Editing a helical minibinder against a Luteococcus sigma factor domain protein

A lone tryptophan, in the company of several arginines and leucines, marks this binding site on the RNA polymerase sigma factor 70 region 4 type 2 domain-containing protein from Luteococcus. All structures and binding effects here are computed rather than measured, and they may be mistaken.

Target sequence, possibly one domain of the protein: MQLQEFLDGEGSWLRRVARLVSGSWERADAALADTTAHLVRQGTDLTDGPAALRAAWPRLAAWLRSHDDTEPIPHQTPPGSDVTDPTPHLLLALQELPVEQRLALVLHCRARLDDQTLAHCLDLPTAVVPALTAQAVEELQARLVANGEHLRLDLAEVTDRRQWRPARTTVEDVHL

Starting minibinder, 70 residues: SLEERREDLIEAIAILMTIIKDELERLRELIESGGDKALIEASISSIERLLDFAFETWEELEEVEEEMAR

Here is the predicted structure of the unmutated complex.
Amino acid sequence: MQLQEFLDGEGSWLRRVARLVSGSWERADAALADTTAHLVRQGTDLTDGPAALRAAWPRLAAWLRSHDDTEPIPHQTPPGSDVTDPTPHLLLALQELPVEQRLALVLHCRARLDDQTLAHCLDLPTAVVPALTAQAVEELQARLVANGEHLRLDLAEVTDRRQWRPARTTVEDVHL
Amino acid sequence: SLEERREDLIEAIAILMTIIKDELERLRELIESGGDKALIEASISSIERLLDFAFETWEELEEVEEEMAR
């Protein structure tokens, strides 16, 4: 019962953060399961949400760092379902960052961890974290611009085709 | 699923808005300290691009929410 309340509350938040970092709901579920098992093995008081989260974030981050080079497991559609969903451009750009930058940015933005806690999660000196976070933001913006430029090139190609239109009358229409 | 896509879009918007808020605070500090005009202009351009991405993502979210309401 206490474990289920944790999973429904704080666990939901941990899962969403793991999704943002890993780019995969399957990896997010695996990361949450590993983190939760770790908290239980350590005897963490799951009814103390803030204390549980303080213990959870470093473990979640460590799991995500160590499993980043794993390709996303190809999802399998449930029977009769169409799950081919486009991933938002931001999340695609996020996946192009090195895992340390990705973690720094996501933990800063969505877990709201201060620099000292974030440094502990990343196993880095606290003094490095502000520069790492700033670099992550700069790299993310660069990837968003590059992806947007690609989309603009595609639109320009389409526009050129629209200005060149074949005649509506065909040989078939004339002979009919 | 549509619900998973909705969650991804909400999270993307939240990240963009956090970055925009941080950049606006940095821009304010740069202006108040009498910072270099080129740095101020670069910061404004960065914020404008981030806002464009946020509006694009918000439009996608509205489309998904309309689809789910059918």

Binder helix 1 brings acidic side chains to the target's Arg16, Arg19 and Arg110, and nonpolar ones to its Leu20, Leu90 and Cys109. Helix 2 meets the target around Gln141, Leu144 and Val145. Each candidate is made by editing the best binder so far, called the template.

Candidate 1. The variant with A12W and I19M, both in helix 1, is predicted to lose much of its affinity. In the template, Ala12 rests against target Leu90, and Ile19 against target Leu105 and Val137. The candidate has no reliable bound arrangement. Tryptophan may be too large for a space that suits alanine, but the flexible methionine could also contribute.

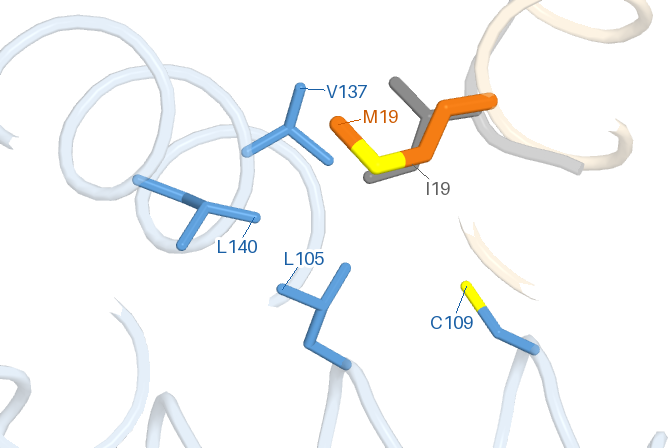
I19M overlaid on the template's pose, with the old side chain gray, the new one orange, and target Leu105, Cys109, Val137 and Leu140 blue. Only one of the repeated predictions is pictured each time, with dashes for its possible hydrogen bonds; a bond that most other predictions lack is treated as absent in the text.

Candidate 2. Pairing E7D with L16I in helix 1 gives far worse predicted binding than the template's. Binder Glu7 only grazes target Trp25, while binder Leu16 lies against target Leu90. Both edits look conservative, yet the candidate cannot be placed with confidence. Isoleucine branches closer to the backbone and may fit differently, although its effect cannot be separated from that of the shorter acid.

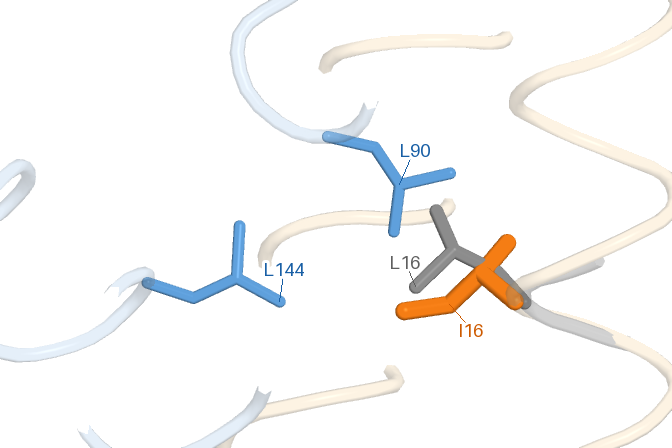
L16I overlaid on the template's pose, beside target Leu90 and Leu144.

Candidate 3. With E11R and A14G applied to helix 1, binding is expected to fall sharply. The template's Glu11 forms salt bridges with target Arg16 and Arg110, and its Ala14 leans on that same Arg110. No dependable complex emerges after the edits. Arginine would bring positive charge among positive neighbors, while glycine removes a methyl group and tends to loosen helices. Either could account for the loss.

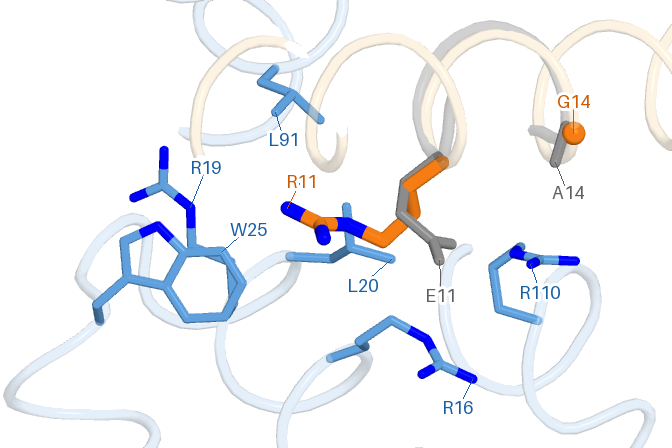
E11R and A14G overlaid on the template's pose, with target residues including Arg16, Leu20 and Arg110.

Candidate 4. In the modelled complex, the variant with I15V and E23N binds far less favorably than the template. On helix 1, Ile15 nestles among target Leu20, Leu90, Cys109 and Arg110, whereas Glu23 hardly reaches target Val137. The candidate's placement is uncertain. The smaller valine plausibly leaves a gap in the packing, though the asparagine may share the blame.

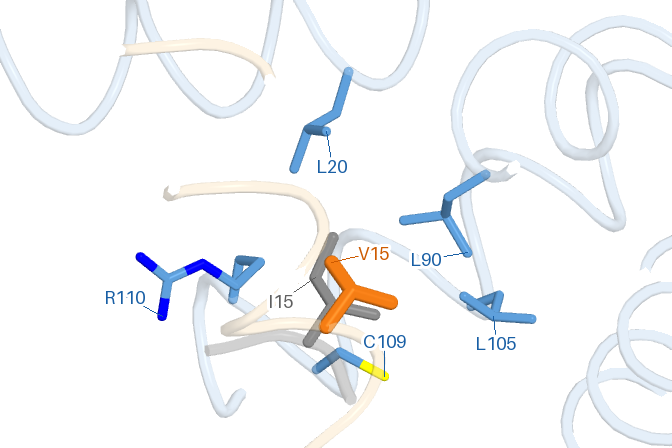
I15V among target Leu20, Leu90, Leu105, Cys109 and Arg110.

Candidate 5. The E56R variant is predicted to gain affinity for the target. On helix 2, Glu56 makes a hydrogen bond to target His89; the arginine gives this up and only brushes target Leu151. These contacts do not explain the gain, and they caution against assuming that every hydrogen bond must be preserved. E56R enters the template.

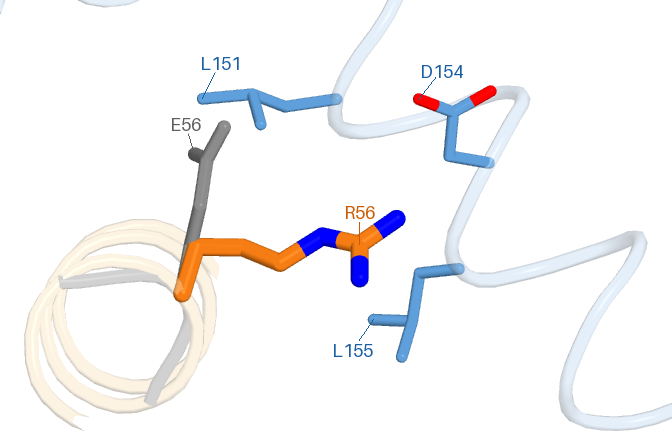
E56R near target Leu151, Asp154 and Leu155, with the earlier binder overlaid on the new pose.

Candidate 6. Set against the new template, E60Q is computed to bind worse. The edit swaps an acid on helix 2 for a neutral amide of similar size, and neither keeps up any contact with the target. The binder moves on the site, but no direct interaction accounts for the loss. The template keeps Glu60.

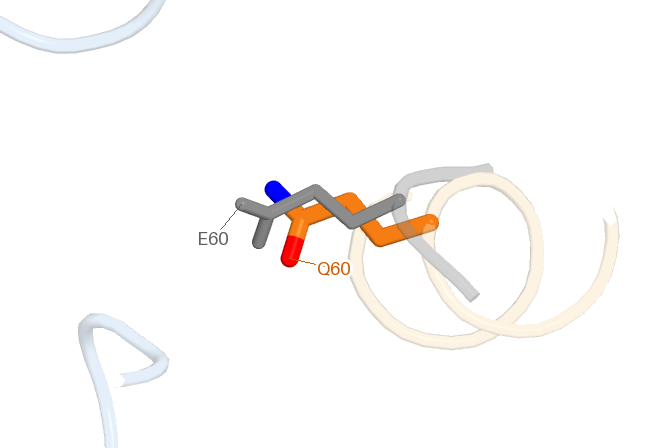
E60Q on the binder, with no target residue near enough to draw.

Candidate 7. With I15L applied, predicted binding is greatly reduced. Binder Ile15 touches target Leu20, Leu90, Cys109 and Arg110, but with leucine there the complex has no trustworthy arrangement. The two side chains are isomers, alike in size and greasiness, so this single edit suggests that the site is sensitive to where the side chain branches.

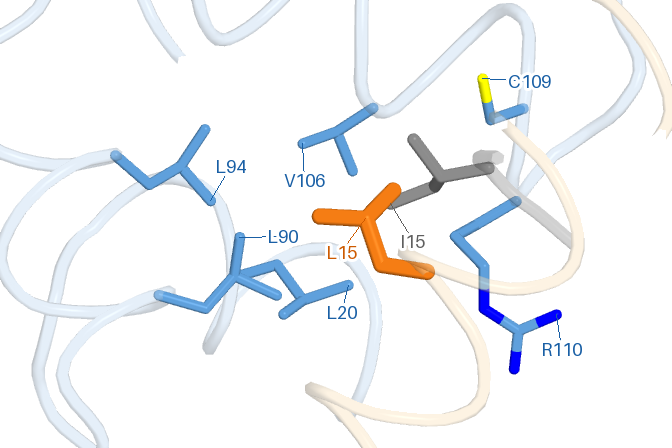
I15L with target residues including Leu20, Leu90, Cys109 and Arg110.

Candidate 8. As modelled, the A14N variant binds much less favorably than the template. On helix 1, the asparagine keeps alanine's contact with target Arg110 and adds target Val171. The binder shifts, bringing its Met17, Ile19 and Leu51 against target Trp164, Cys109 and Val158, respectively. Extra contacts need not mean a better fit: the larger, polar side chain may push the helix out of a more favorable position.

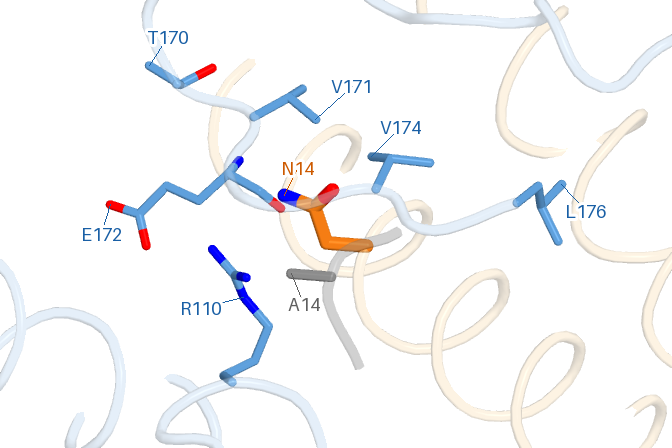
A14N with target residues including Arg110, Thr170 and Val171.

Candidate 9. The variant with E11D and R49F is expected to gain affinity. On helix 1, Asp11 preserves glutamate's salt bridges to target Arg16 and Arg110 and its contact with target Leu20. On helix 2, Arg49 scarcely meets target Val145, whereas Phe49 settles onto both Leu144 and Val145, a nonpolar surface suited to an aromatic ring. As the binder repositions, its Thr18 gains a hydrogen bond to the backbone of target Cys109, and its Ile15 leaves target Arg110. Neither edit can be credited alone, and both are carried forward.

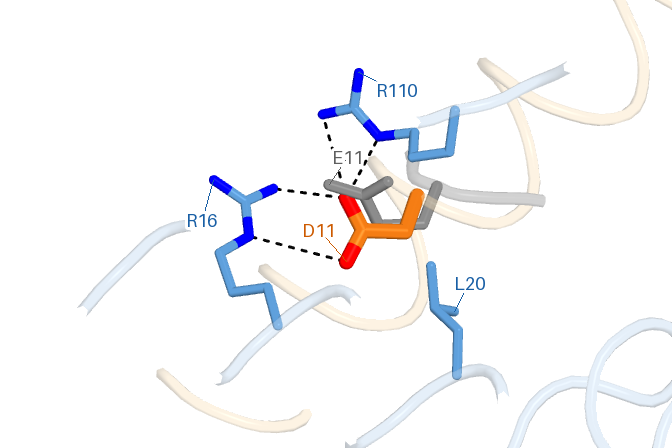
E11D beside target Arg16, Leu20 and Arg110.

Candidate 10. Compared with the template, I10V comes out about equal in predicted binding. Ile10 on helix 1 lightly touches target Arg16 and Arg110, and valine grazes only the latter. The binder shifts and its Ile15 loses contact with target Leu20, at no clear cost. This peripheral position seems to tolerate trimming, but the template retains Ile10.

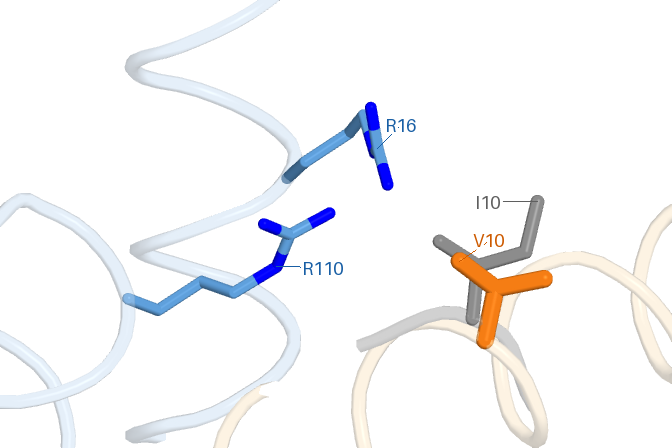
I10V near target Arg16 and Arg110.

Candidate 11. With I15W and I44D applied, binding is predicted to drop steeply. The template's Ile15 fits against target Leu20, Leu90 and Cys109, while its Ile44, on helix 2, has no lasting target contact. The candidate finds no convincing position. Tryptophan may overfill the space, and aspartate could disturb the binder's own fold; the two possibilities remain entangled.

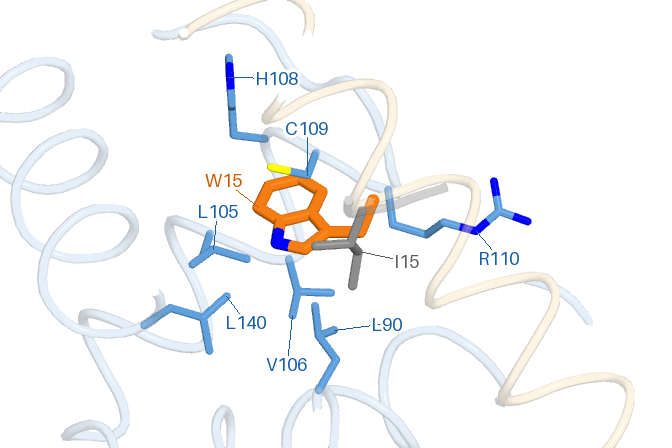
I15W overlaid on the template's pose, with target residues including Leu90, Leu105 and Cys109.

Candidate 12. In the computed complex, the E7L variant binds more favorably than the template. Glu7 on helix 1 only skims target Arg16 and Trp25, but leucine lies against the tryptophan, whose broad ring probably favors a nonpolar partner. The binder also adjusts, so that its Glu4 gains a salt bridge to target Arg15 while its Arg56 parts from target Leu151. E7L joins the template.

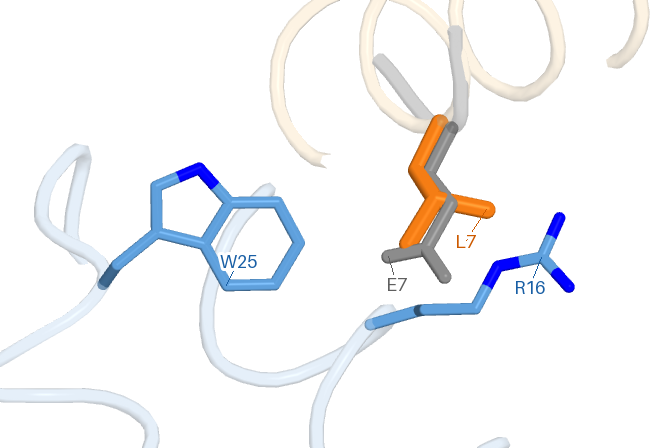
E7L beside target Arg16 and Trp25.

Candidate 13. The E48F variant is predicted to suffer a large loss of affinity. Glu48 on helix 2 has no consistent partner on the target, and with phenylalanine there the binder cannot be positioned reliably. The contacts offer no explanation, so the lesson is simply that a residue without target contacts is not necessarily free to change.

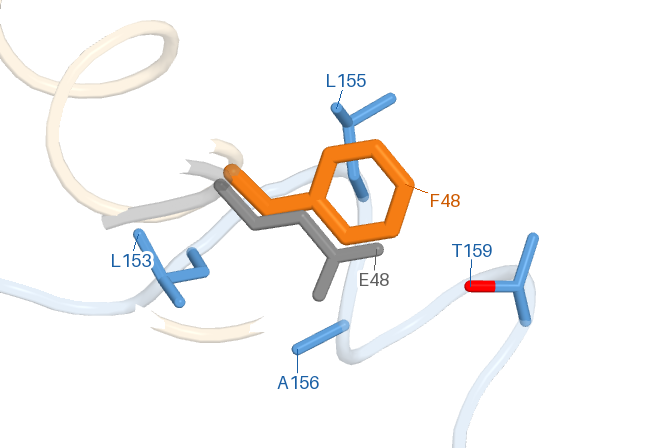
E48F overlaid on the template's pose, near target Leu153, Leu155, Ala156 and Thr159.

Candidate 14. Judged against the template, D11Q is far worse in computed binding. Binder Asp11 bridges target Arg16 and Arg110, and the glutamine version yields no well-defined complex. Glutamine can form hydrogen bonds but carries no charge. Since the similarly sized glutamate makes both salt bridges in earlier templates, the missing negative charge is a likelier cause than the added length.

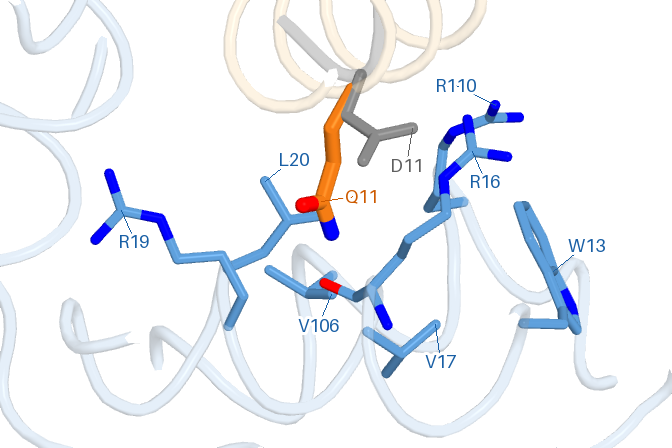
D11Q overlaid on the template's pose, with target residues including Arg16, Arg19, Leu20 and Arg110.

Candidate 15. With I19Q applied, binding is expected to weaken greatly. Ile19 on helix 1 sits against target Val137, and the edited binder's placement is too uncertain to show new contacts. A polar amide probably pays a price for giving up water beside a hydrocarbon side chain that offers no hydrogen bonds in return.

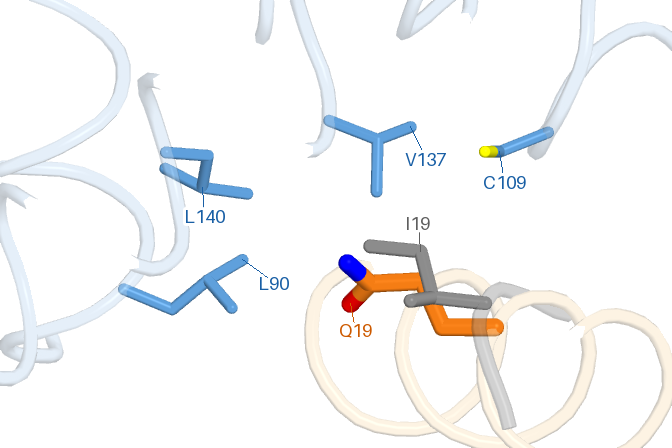
I19Q overlaid on the template's pose, among target Leu90, Cys109, Val137 and Leu140.

Candidate 16. Modelled with the target, the L7R variant binds far less favorably than the template. Leucine's contact with target Trp25 gives way to a backbone hydrogen bond with target Arg16. The binder moves: its Arg5 bonds to the backbone of target Asp85 and its Ile19 meets target Cys109, but its Glu4 loses target Arg15 and Trp25, and its Ala14 loses target Arg110. Uncovering the tryptophan and adding positive charge near the target's arginines likely outweigh the new contacts.

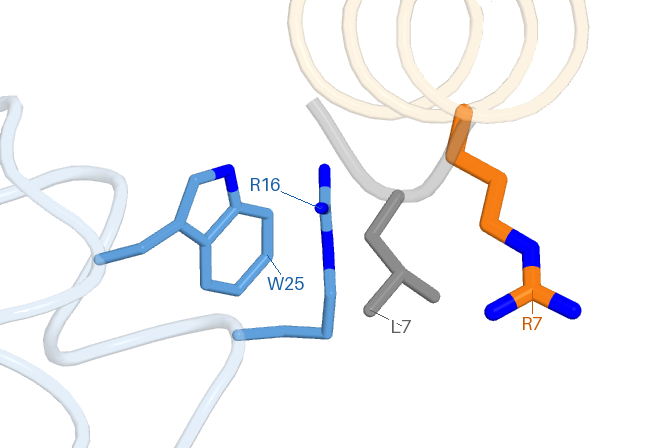
L7R beside target Arg16 and Trp25.

The best design overall is candidate 12, which carries E7L, E11D, R49F and E56R. It is predicted to bind far better than the starting design, and its interface is modelled with confidence.

Final sequence: SLEERRLDLIDAIAILMTIIKDELERLRELIESGGDKALIEASISSIEFLLDFAFRTWEELEEVEEEMAR

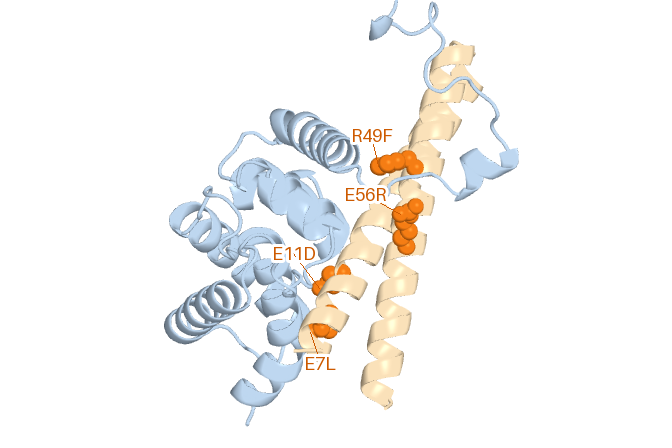
The whole final complex, with the target pale blue, the binder pale orange, and the side chains changed by E7L, E11D, R49F and E56R as orange spheres.

The predictions favor a binder whose helix 1 answers the target's arginines with acids. Binder position 11 calls for aspartate or glutamate between target Arg16 and Arg110, while binder Glu4 and Asp8, never edited, pair with target Arg15 and Arg19. Alongside these charges, the favored binder side chains are nonpolar and closely fitted: leucine at 7 against target Trp25, isoleucine at 15 among target Leu20, Leu90 and Cys109, and isoleucine at 19 against target Val137. Alanine is preferred at binder position 14, and perhaps at 12, which is edited only as part of a pair.

On helix 2, the favored design covers target Leu144 and its neighbors with Phe49 and Phe53, although the benefit of R49F is not separated from that of E11D. Hydrogen bonds from binder Thr18, Asp22 and Ser46 reach target Cys109, His108 and Gln141. The predictions also prefer binder Arg56, Glu48 and Glu60, for reasons the contacts leave open. They argue against removing the negative charge at binder position 11, placing arginine at 7, reshaping the side chain at 15, or putting polar amides at 14 and 19.